User: The target is a Caulobacter HTH merR-type domain-containing protein, possibly just one domain of it: MQAAALSKNNTAAPRFSLRSSELPIGVVAEQLGLTLRAIRHYEEMGLIACGRGPKNVRTLGQSARARLAAIADLKSLGLPISEIVDLLGEDGACPDRLKTRLRAQLEALDARRTAIAGYLSGL

The starting design is a 90-residue minibinder: MSRRRRLERILRNLDDIEEEPPEEAIEDLKDLVYYYLDSIEKDMPEEGQKAIKELAELLDKGGDPDNYKEIMRALRRFKYYIKQRIKELQ

Folding the sequences together gives this model.
């Protein structure tokens, strides 16, 4: 990932880099295509934990950012948040469980594609 | 991500913030204003830039009830300029 989201303007805001142990939540939200409301919701569910930086701004460490990236990825693949919670657990995702669930998602998407194609051809 | 789509996401965040309880709204608004929105400042007209600066100054003063109302007015002014910029980018 690029550090391009960090400010270059005339503002007095502190500078952050991709190597920082903590990044401002707004930067992470932009990088992952999430809203702050979604990230706050995930924190309330216990999926991630936020730190605090200057001016009491919420920050995300590397572990939290990795979990958010996984959540964002799985959500983009069509998994509901309740299943993502179950798959990620407290210690992250078990690879075998994740593979099994993703294969099932592929089968479901293939079936839906076929059903849509059938409906479309009947028009 | 396109500049227009980025602004639309920012606007969605601000809409969400207006619906939150005051304490949460202030916290979320700080998260956006202090480190994230300065990157769009140069794409805004002068009045939009002033609105961002006003928001930051008001947030520095804290979230008592009278200051919260001023923060929300400044937020609505900033949203106006975001909406105008989105229209220009269509």
């Amino acid at each position: 990932m690029q550090a391009a989201a960090l400010s270059k303007n005339n503002t007095a805001a502190p500078r952050f880099s991709l190597r920082s142990s903590e990044l401002p939540i707004g930067v992470v939200a932009e990088q992952l295509g999430l809203t702050l409301r979604a990230i706050r919701h995930y924190e309330e569910m216990g999926l991630i934990a936020c730190g605090r930086g200057p001016k009491n701004v919420r920050t995300l460490g590397q572990s939290a950012r990795a979990r958010l990236a996984a959540i964002a990825d799985l959500k983009s693949l069509g998994l509901p948040i309740s299943e993502i919670v179950d798959l990620l657990g407290e210690d992250g995702a078990c690879p075998d469980r994740l593979k099994t669930r993703l294969r099932a998602q592929l089968e479901a998407l293939d079936a839906r594609r076929t059903a849509i194609a059938g409906y479309l051809s009947g028009l | 991500m396109s500049r227009r789509r980025r602004l639309e996401r920012i606007l969605r965040n601000l809409d969400d913030i207006e619906e939150e309880p005051p304490e949460e709204a202030i916290e979320d608004l700080k998260d956006l204003v202090y480190y994230y929105l300065d990157s769009i400042e140069k794409d805004m007209p002068e009045e939009g830039q002033k609105a961002i600066k006003e928001l930051a100054e008001l947030l520095d003063k804290g979230g008592d009830p009278d200051n919260y109302k001023e923060i929300m007015r400044a937020l609505r002014r900033f949203k106006y300029y975001i909406k105008q910029r989105i229209k220009e980018l269509q």

How does it sit?

Expert: Mostly on its second helix, where Glu24, Glu27, Asp28 and Asp31 form salt bridges among the target's Arg40, Arg52 and Arg58. Binder Leu32, Tyr34, Tyr35 and Tyr36 supply packing, while the first helix reaches target Glu30, Thr35 and Leu36. All structures here are models, and the effects on binding are computed from them, not measured.

User: The first round puts tyrosine in place of Asp16, which grazes target Arg37, and glycine in place of Glu24, which pairs with target Arg40. What happens?

Expert: Computed binding goes down, and the complex cannot be modelled reliably. Losing acids near arginines may hurt, as may glycine's flexibility in a helix, but the two mutations cannot be separated.

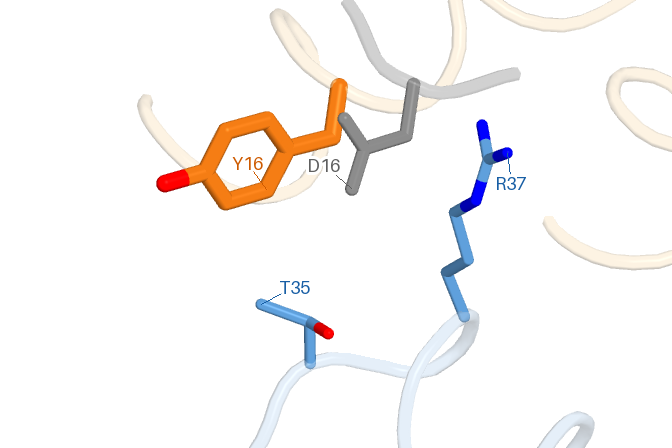
Tyrosine in place of Asp16 near target Thr35 and Arg37, with the old side chain gray, the new one orange and target residues blue. In every panel, a dashed line is a polar contact in that particular model; the text follows the consensus of the predictions, so the two can differ.

User: What about asparagine in place of Asp31? The aspartate rests against target Ile25 and Arg58, with a salt bridge to that arginine and a hydrogen bond to its backbone.

Expert: The predicted effect is negative, and the binder's placement becomes uncertain. Asparagine is similar in size but neutral, which suggests the charge matters here.

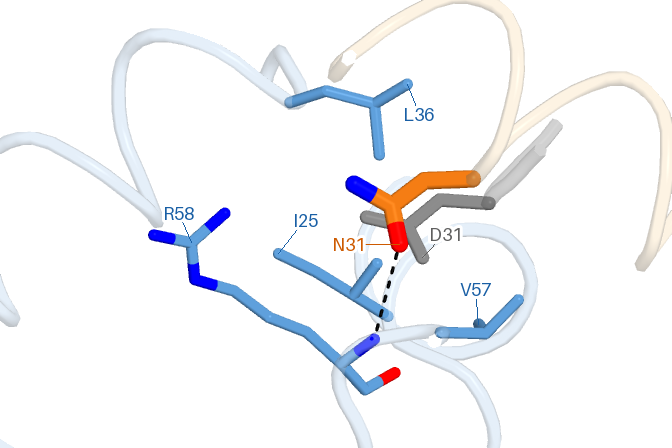
Asparagine in place of Asp31, with target Ile25, Leu36, Val57 and Arg58.

User: And that same mutation with tryptophan in place of Glu24, the partner of target Arg40?

Expert: Computed binding falls sharply, with no trustworthy arrangement. Since asparagine alone costs less, tryptophan probably adds harm, perhaps through its bulk or by removing another acid.

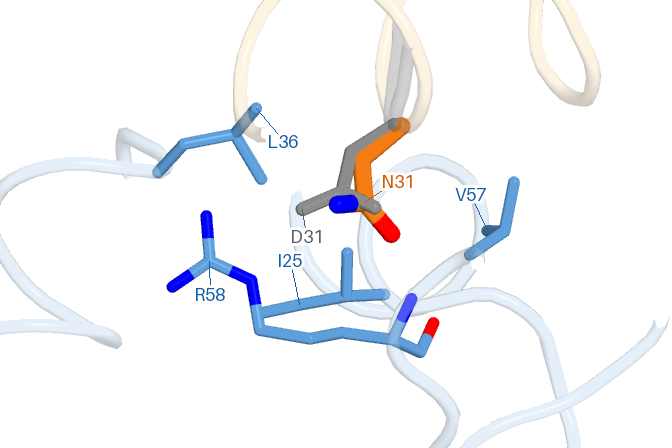
Asparagine in place of Asp31, laid onto the earlier pose, with target Ile25, Leu36, Val57 and Arg58.

User: Next come lysine in place of Leu32, which lies against target Leu36, and histidine in place of Tyr34, which leans on target Lys55 and Val57.

Expert: The pair is predicted to be very harmful, and no dependable complex emerges. Lysine brings charge to a hydrophobic contact and histidine offers a smaller, more polar ring, so either could spoil the packing.

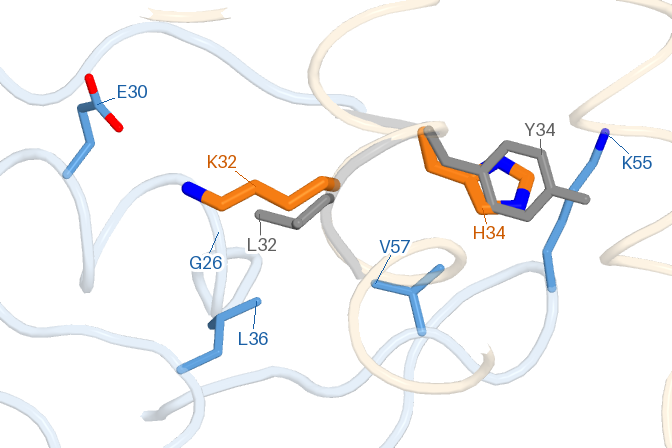
Histidine in place of Tyr34 and lysine in place of Leu32, with target Gly26, Glu30, Leu36, Lys55 and Val57.

User: How about glutamate in place of Tyr36, which covers target Gly26 and Glu30, and leucine in place of Glu41, which has no lasting contact?

Expert: The predicted effect is negative, and the docking is unresolved. An acid beside target Glu30 could be repelled, though the leucine may contribute too.

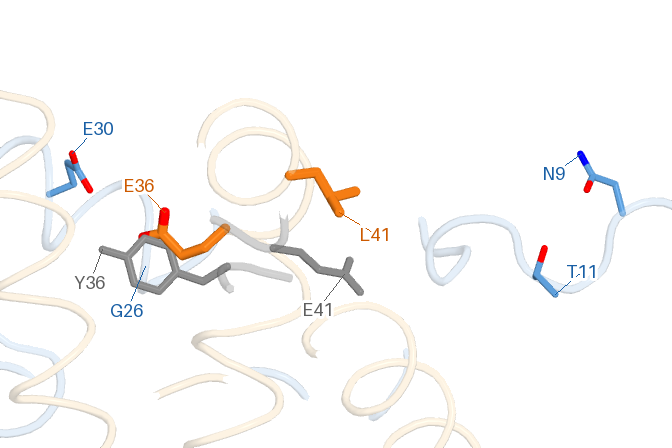
Glutamate in place of Tyr36 and leucine in place of Glu41, with target Asn9, Thr11, Gly26 and Glu30.

User: Suppose that contact with target Gly26 and Glu30 gets alanine in place of Tyr36, alongside proline in place of Asp38, which holds no target residue.

Expert: Computed binding stays about level, so the starting design remains the best design so far. Alanine only brushes target Gly26, and proline makes no regular contact. Binder Glu20 and Glu24 lose their salt bridges to target Arg40, but Glu24 now nestles against it with a backbone hydrogen bond, and binder Asp28 meets target Leu36. The ring seems dispensable, at least in this combination.

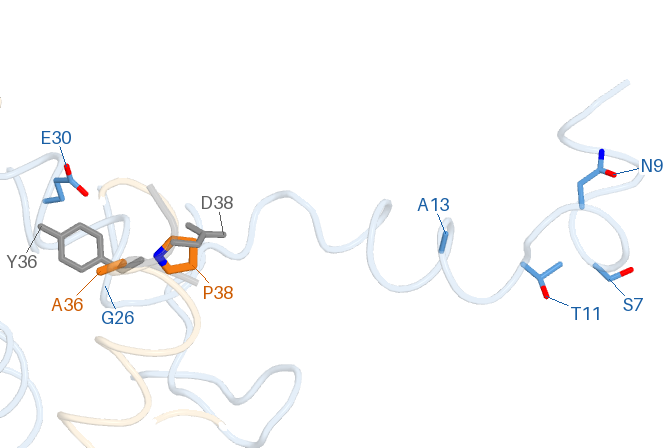
Alanine in place of Tyr36 and proline in place of Asp38, with target Ser7, Asn9, Thr11, Ala13, Gly26 and Glu30.

User: What about phenylalanine in place of Tyr36, over the same patch, with glutamate in place of Asp28, which bridges target Arg40 and Arg58?

Expert: Together they are predicted to be harmful, leaving the binding geometry in doubt. The longer acid may fit poorly between the arginines, but neither mutation is tested alone.

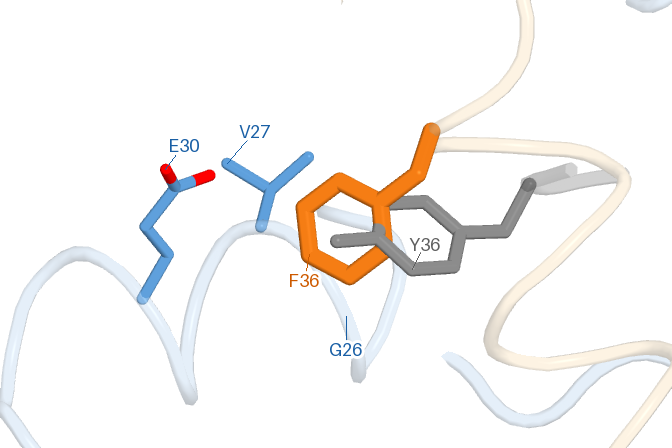
Phenylalanine in place of Tyr36, with target Gly26, Val27 and Glu30.

User: And glutamate in place of Lys42, a second-helix residue with no persistent target contact?

Expert: Computed binding goes up, making this the best design so far. The glutamate has no persistent partner either, so contacts do not explain the gain. A more negative binder may simply suit this arginine-rich surface.

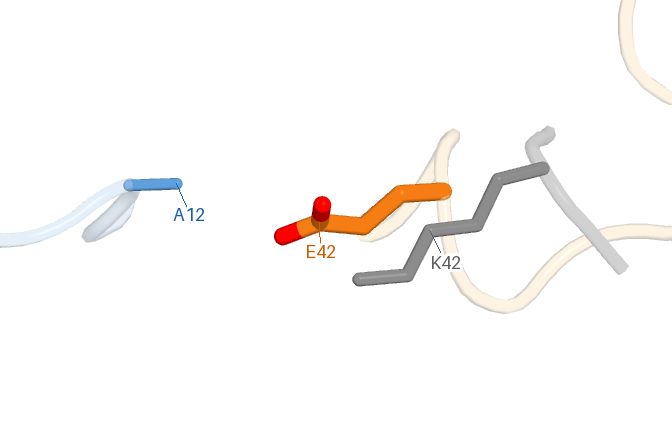
Glutamate in place of Lys42 near target Ala12, with the old binder laid onto the new pose.

User: Building on that, take proline in place of Glu24 and proline in place of Asp38. In this design Glu24 only skims target Arg40, and Asp38 forms a salt bridge with target Arg15.

Expert: The predicted effect is positive, and both prolines carry forward. Pro24 sits against target Arg40 and makes a backbone hydrogen bond to it, while Pro38 grazes target Ala13. Binder Glu27 gains a salt bridge to target Arg40, binder Arg9 gains one to target Glu30, and binder Asn13 packs against target Leu36, although binder Tyr35 loses packing with target Pro54. Proline may steady the start of the second helix as glycine or tryptophan would not, but the credit belongs to the pair.

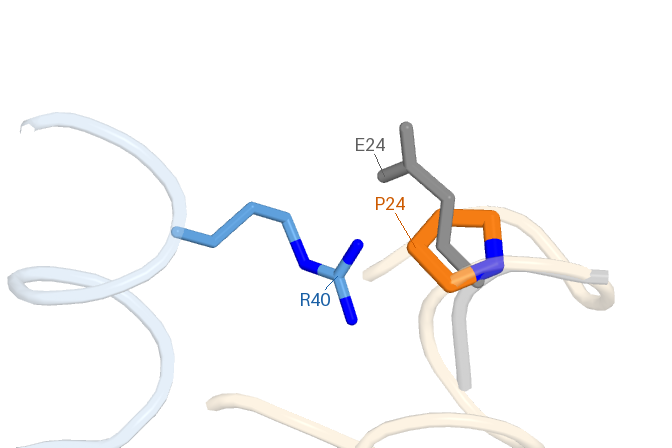
Proline in place of Glu24 beside target Arg40, with the old binder laid onto the new pose.

User: Then proline in place of Met1, which has no regular partner, and phenylalanine in place of Arg9, which pairs with target Glu30 and touches target Gly33?

Expert: This is predicted to be helpful and becomes the best design so far. The binder shifts, with Phe9 lying against target Ala29 and Glu30, and Pro1 just reaching that glutamate. Binder Asp16 gains a hydrogen bond to target Thr35, and binder Glu20 contacts target Arg37. A ring on this helical surface may seat the first helix better, though the proline's share is unknown.

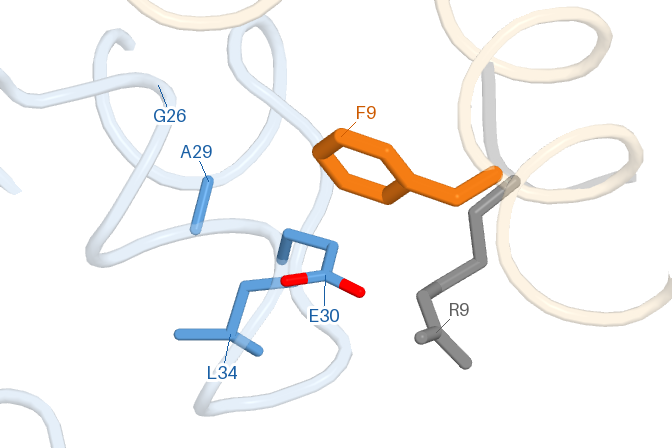
Phenylalanine in place of Arg9, with target Gly26, Ala29, Glu30 and Leu34 and the old binder laid onto the new pose.

User: What of tyrosine in place of Glu41 and arginine in place of Gln84, in the fourth helix? Neither old residue engages the target.

Expert: Computed binding hardly moves, and neither is kept. The new side chains also stay clear of the target, which probably explains it.

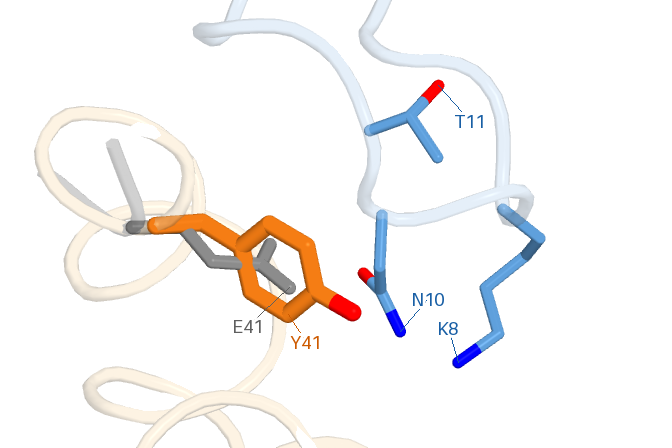
Tyrosine in place of Glu41, with target Lys8, Asn10 and Thr11.

User: Now tyrosine in place of the unengaged Glu41 comes with leucine in place of Asp16. That aspartate hydrogen-bonds to target Thr35 and has packing and a salt bridge with target Arg37.

Expert: The predicted effect is neutral. Leu16 fits against both target residues, and Tyr41 brushes target Ser7. Binder Glu20 picks up a salt bridge to target Arg37 and binder Arg12 settles on target Thr35, perhaps offsetting the lost bonds.

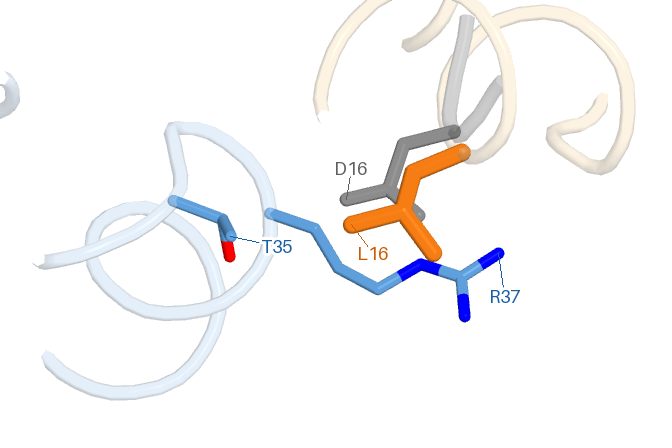
Leucine in place of Asp16, with target Thr35 and Arg37.

User: And histidine in place of Arg6, which forms a salt bridge with target Glu30, again with tyrosine in place of the free Glu41?

Expert: The pair is predicted to be harmless, with no gain. The binder moves, His6 rests on target Glu30, and Tyr41 meets target Asn10. Binder Arg5 takes over the salt bridge, which may compensate.

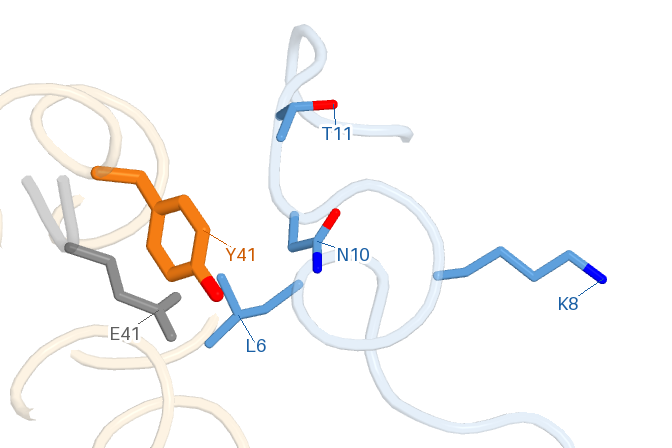
Tyrosine in place of Glu41, with target Leu6, Lys8, Asn10 and Thr11.

User: What does leucine in place of Asp16, the partner of target Thr35 and Arg37, do alone?

Expert: Computed binding is essentially unchanged, so aspartate stays. Leucine touches both and makes a backbone hydrogen bond to target Arg37. Binder Arg12 again meets target Thr35, and binder Glu20 trades packing for a salt bridge with target Arg37. Hydrophobic contact apparently serves about as well here.

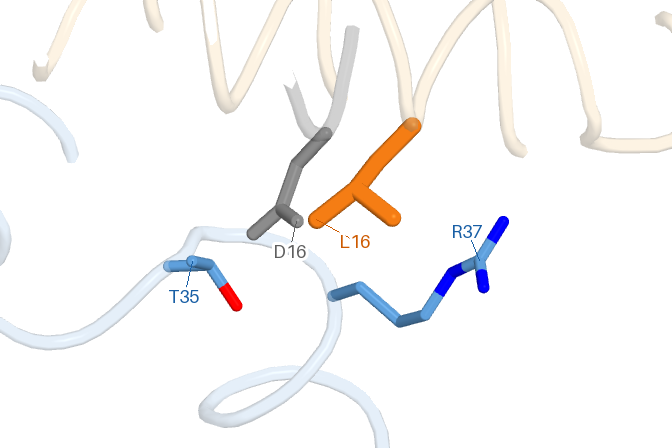
Leucine alone in place of Asp16, with target Thr35 and Arg37.

User: How about alanine in place of Arg6, which pairs with target Glu30, and histidine in place of Arg12, which lightly touches target Thr35?

Expert: There is little predicted effect. Each new residue merely grazes the same partner, and binder Leu32 loses its packing with target Leu36. The Arg6 salt bridge seems optional.

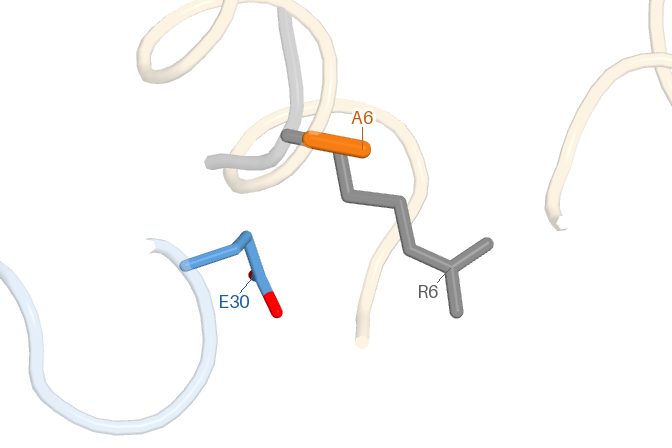
Alanine in place of Arg6, with target Glu30.

User: And tyrosine in place of Glu41 by itself, where the glutamate has no stable contact?

Expert: Computed binding holds steady. Tyrosine finds no stable partner, suggesting a peripheral position. Binder Arg6 and Leu32 lose their respective contacts with target Glu30 and Leu36, at no evident cost.

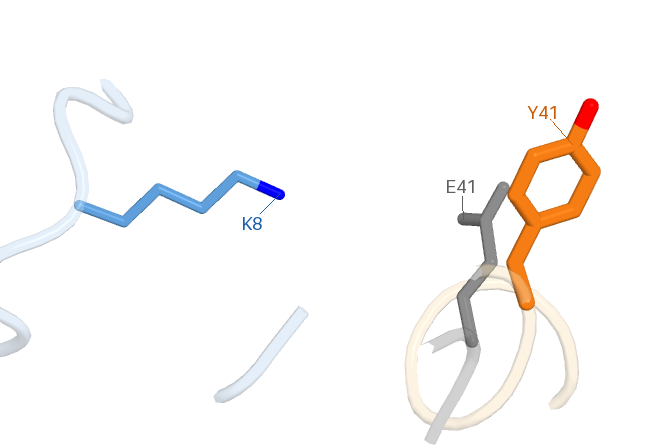
Tyrosine in place of Glu41, with target Lys8.

User: Which design is best overall?

Expert: The one from round ten, carrying Pro1, Phe9, Pro24, Pro38 and Glu42. Its predicted binding is far better than the start's, and its interface is modelled with confidence.

Its sequence is: PSRRRRLEFILRNLDDIEEEPPEPAIEDLKDLVYYYLPSIEEDMPEEGQKAIKELAELLDKGGDPDNYKEIMRALRRFKYYIKQRIKELQ

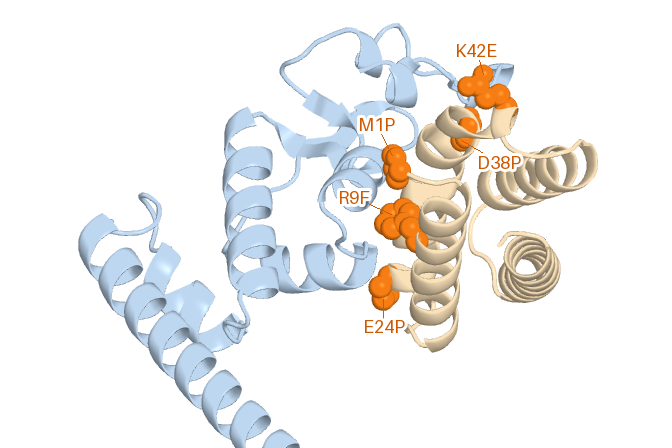
The final complex, with the target pale blue, the binder pale orange and side chains that differ from the start as orange spheres.

User: What does this target want from a binder?

Expert: The predictions favor acids facing its basic residues: binder Glu27, Asp28 and Asp31 against target Arg40, Arg52 and Arg58, with Asp31 the best supported. Binder Asp16 and Glu19 meet target Arg37, and binder Asp60 meets target Lys55.

They also favor hydrophobic or aromatic packing alongside: binder Leu32 on target Leu36, Tyr34 and Tyr35 around target Val57, and Phe9 on target Ala29 and Glu30. Binder Asn13 bonds to the backbone of target Leu36. Proline suits binder positions 24 and 38 together, and glutamate beats lysine at 42. Binder positions 6, 12, 16, 41 and 84 look more tolerant.

The predictions argue against neutralizing binder Asp31 and, from paired mutations only, against glycine or tryptophan at 24, a longer acid at 28, charge at 32 or 36, and histidine at 34.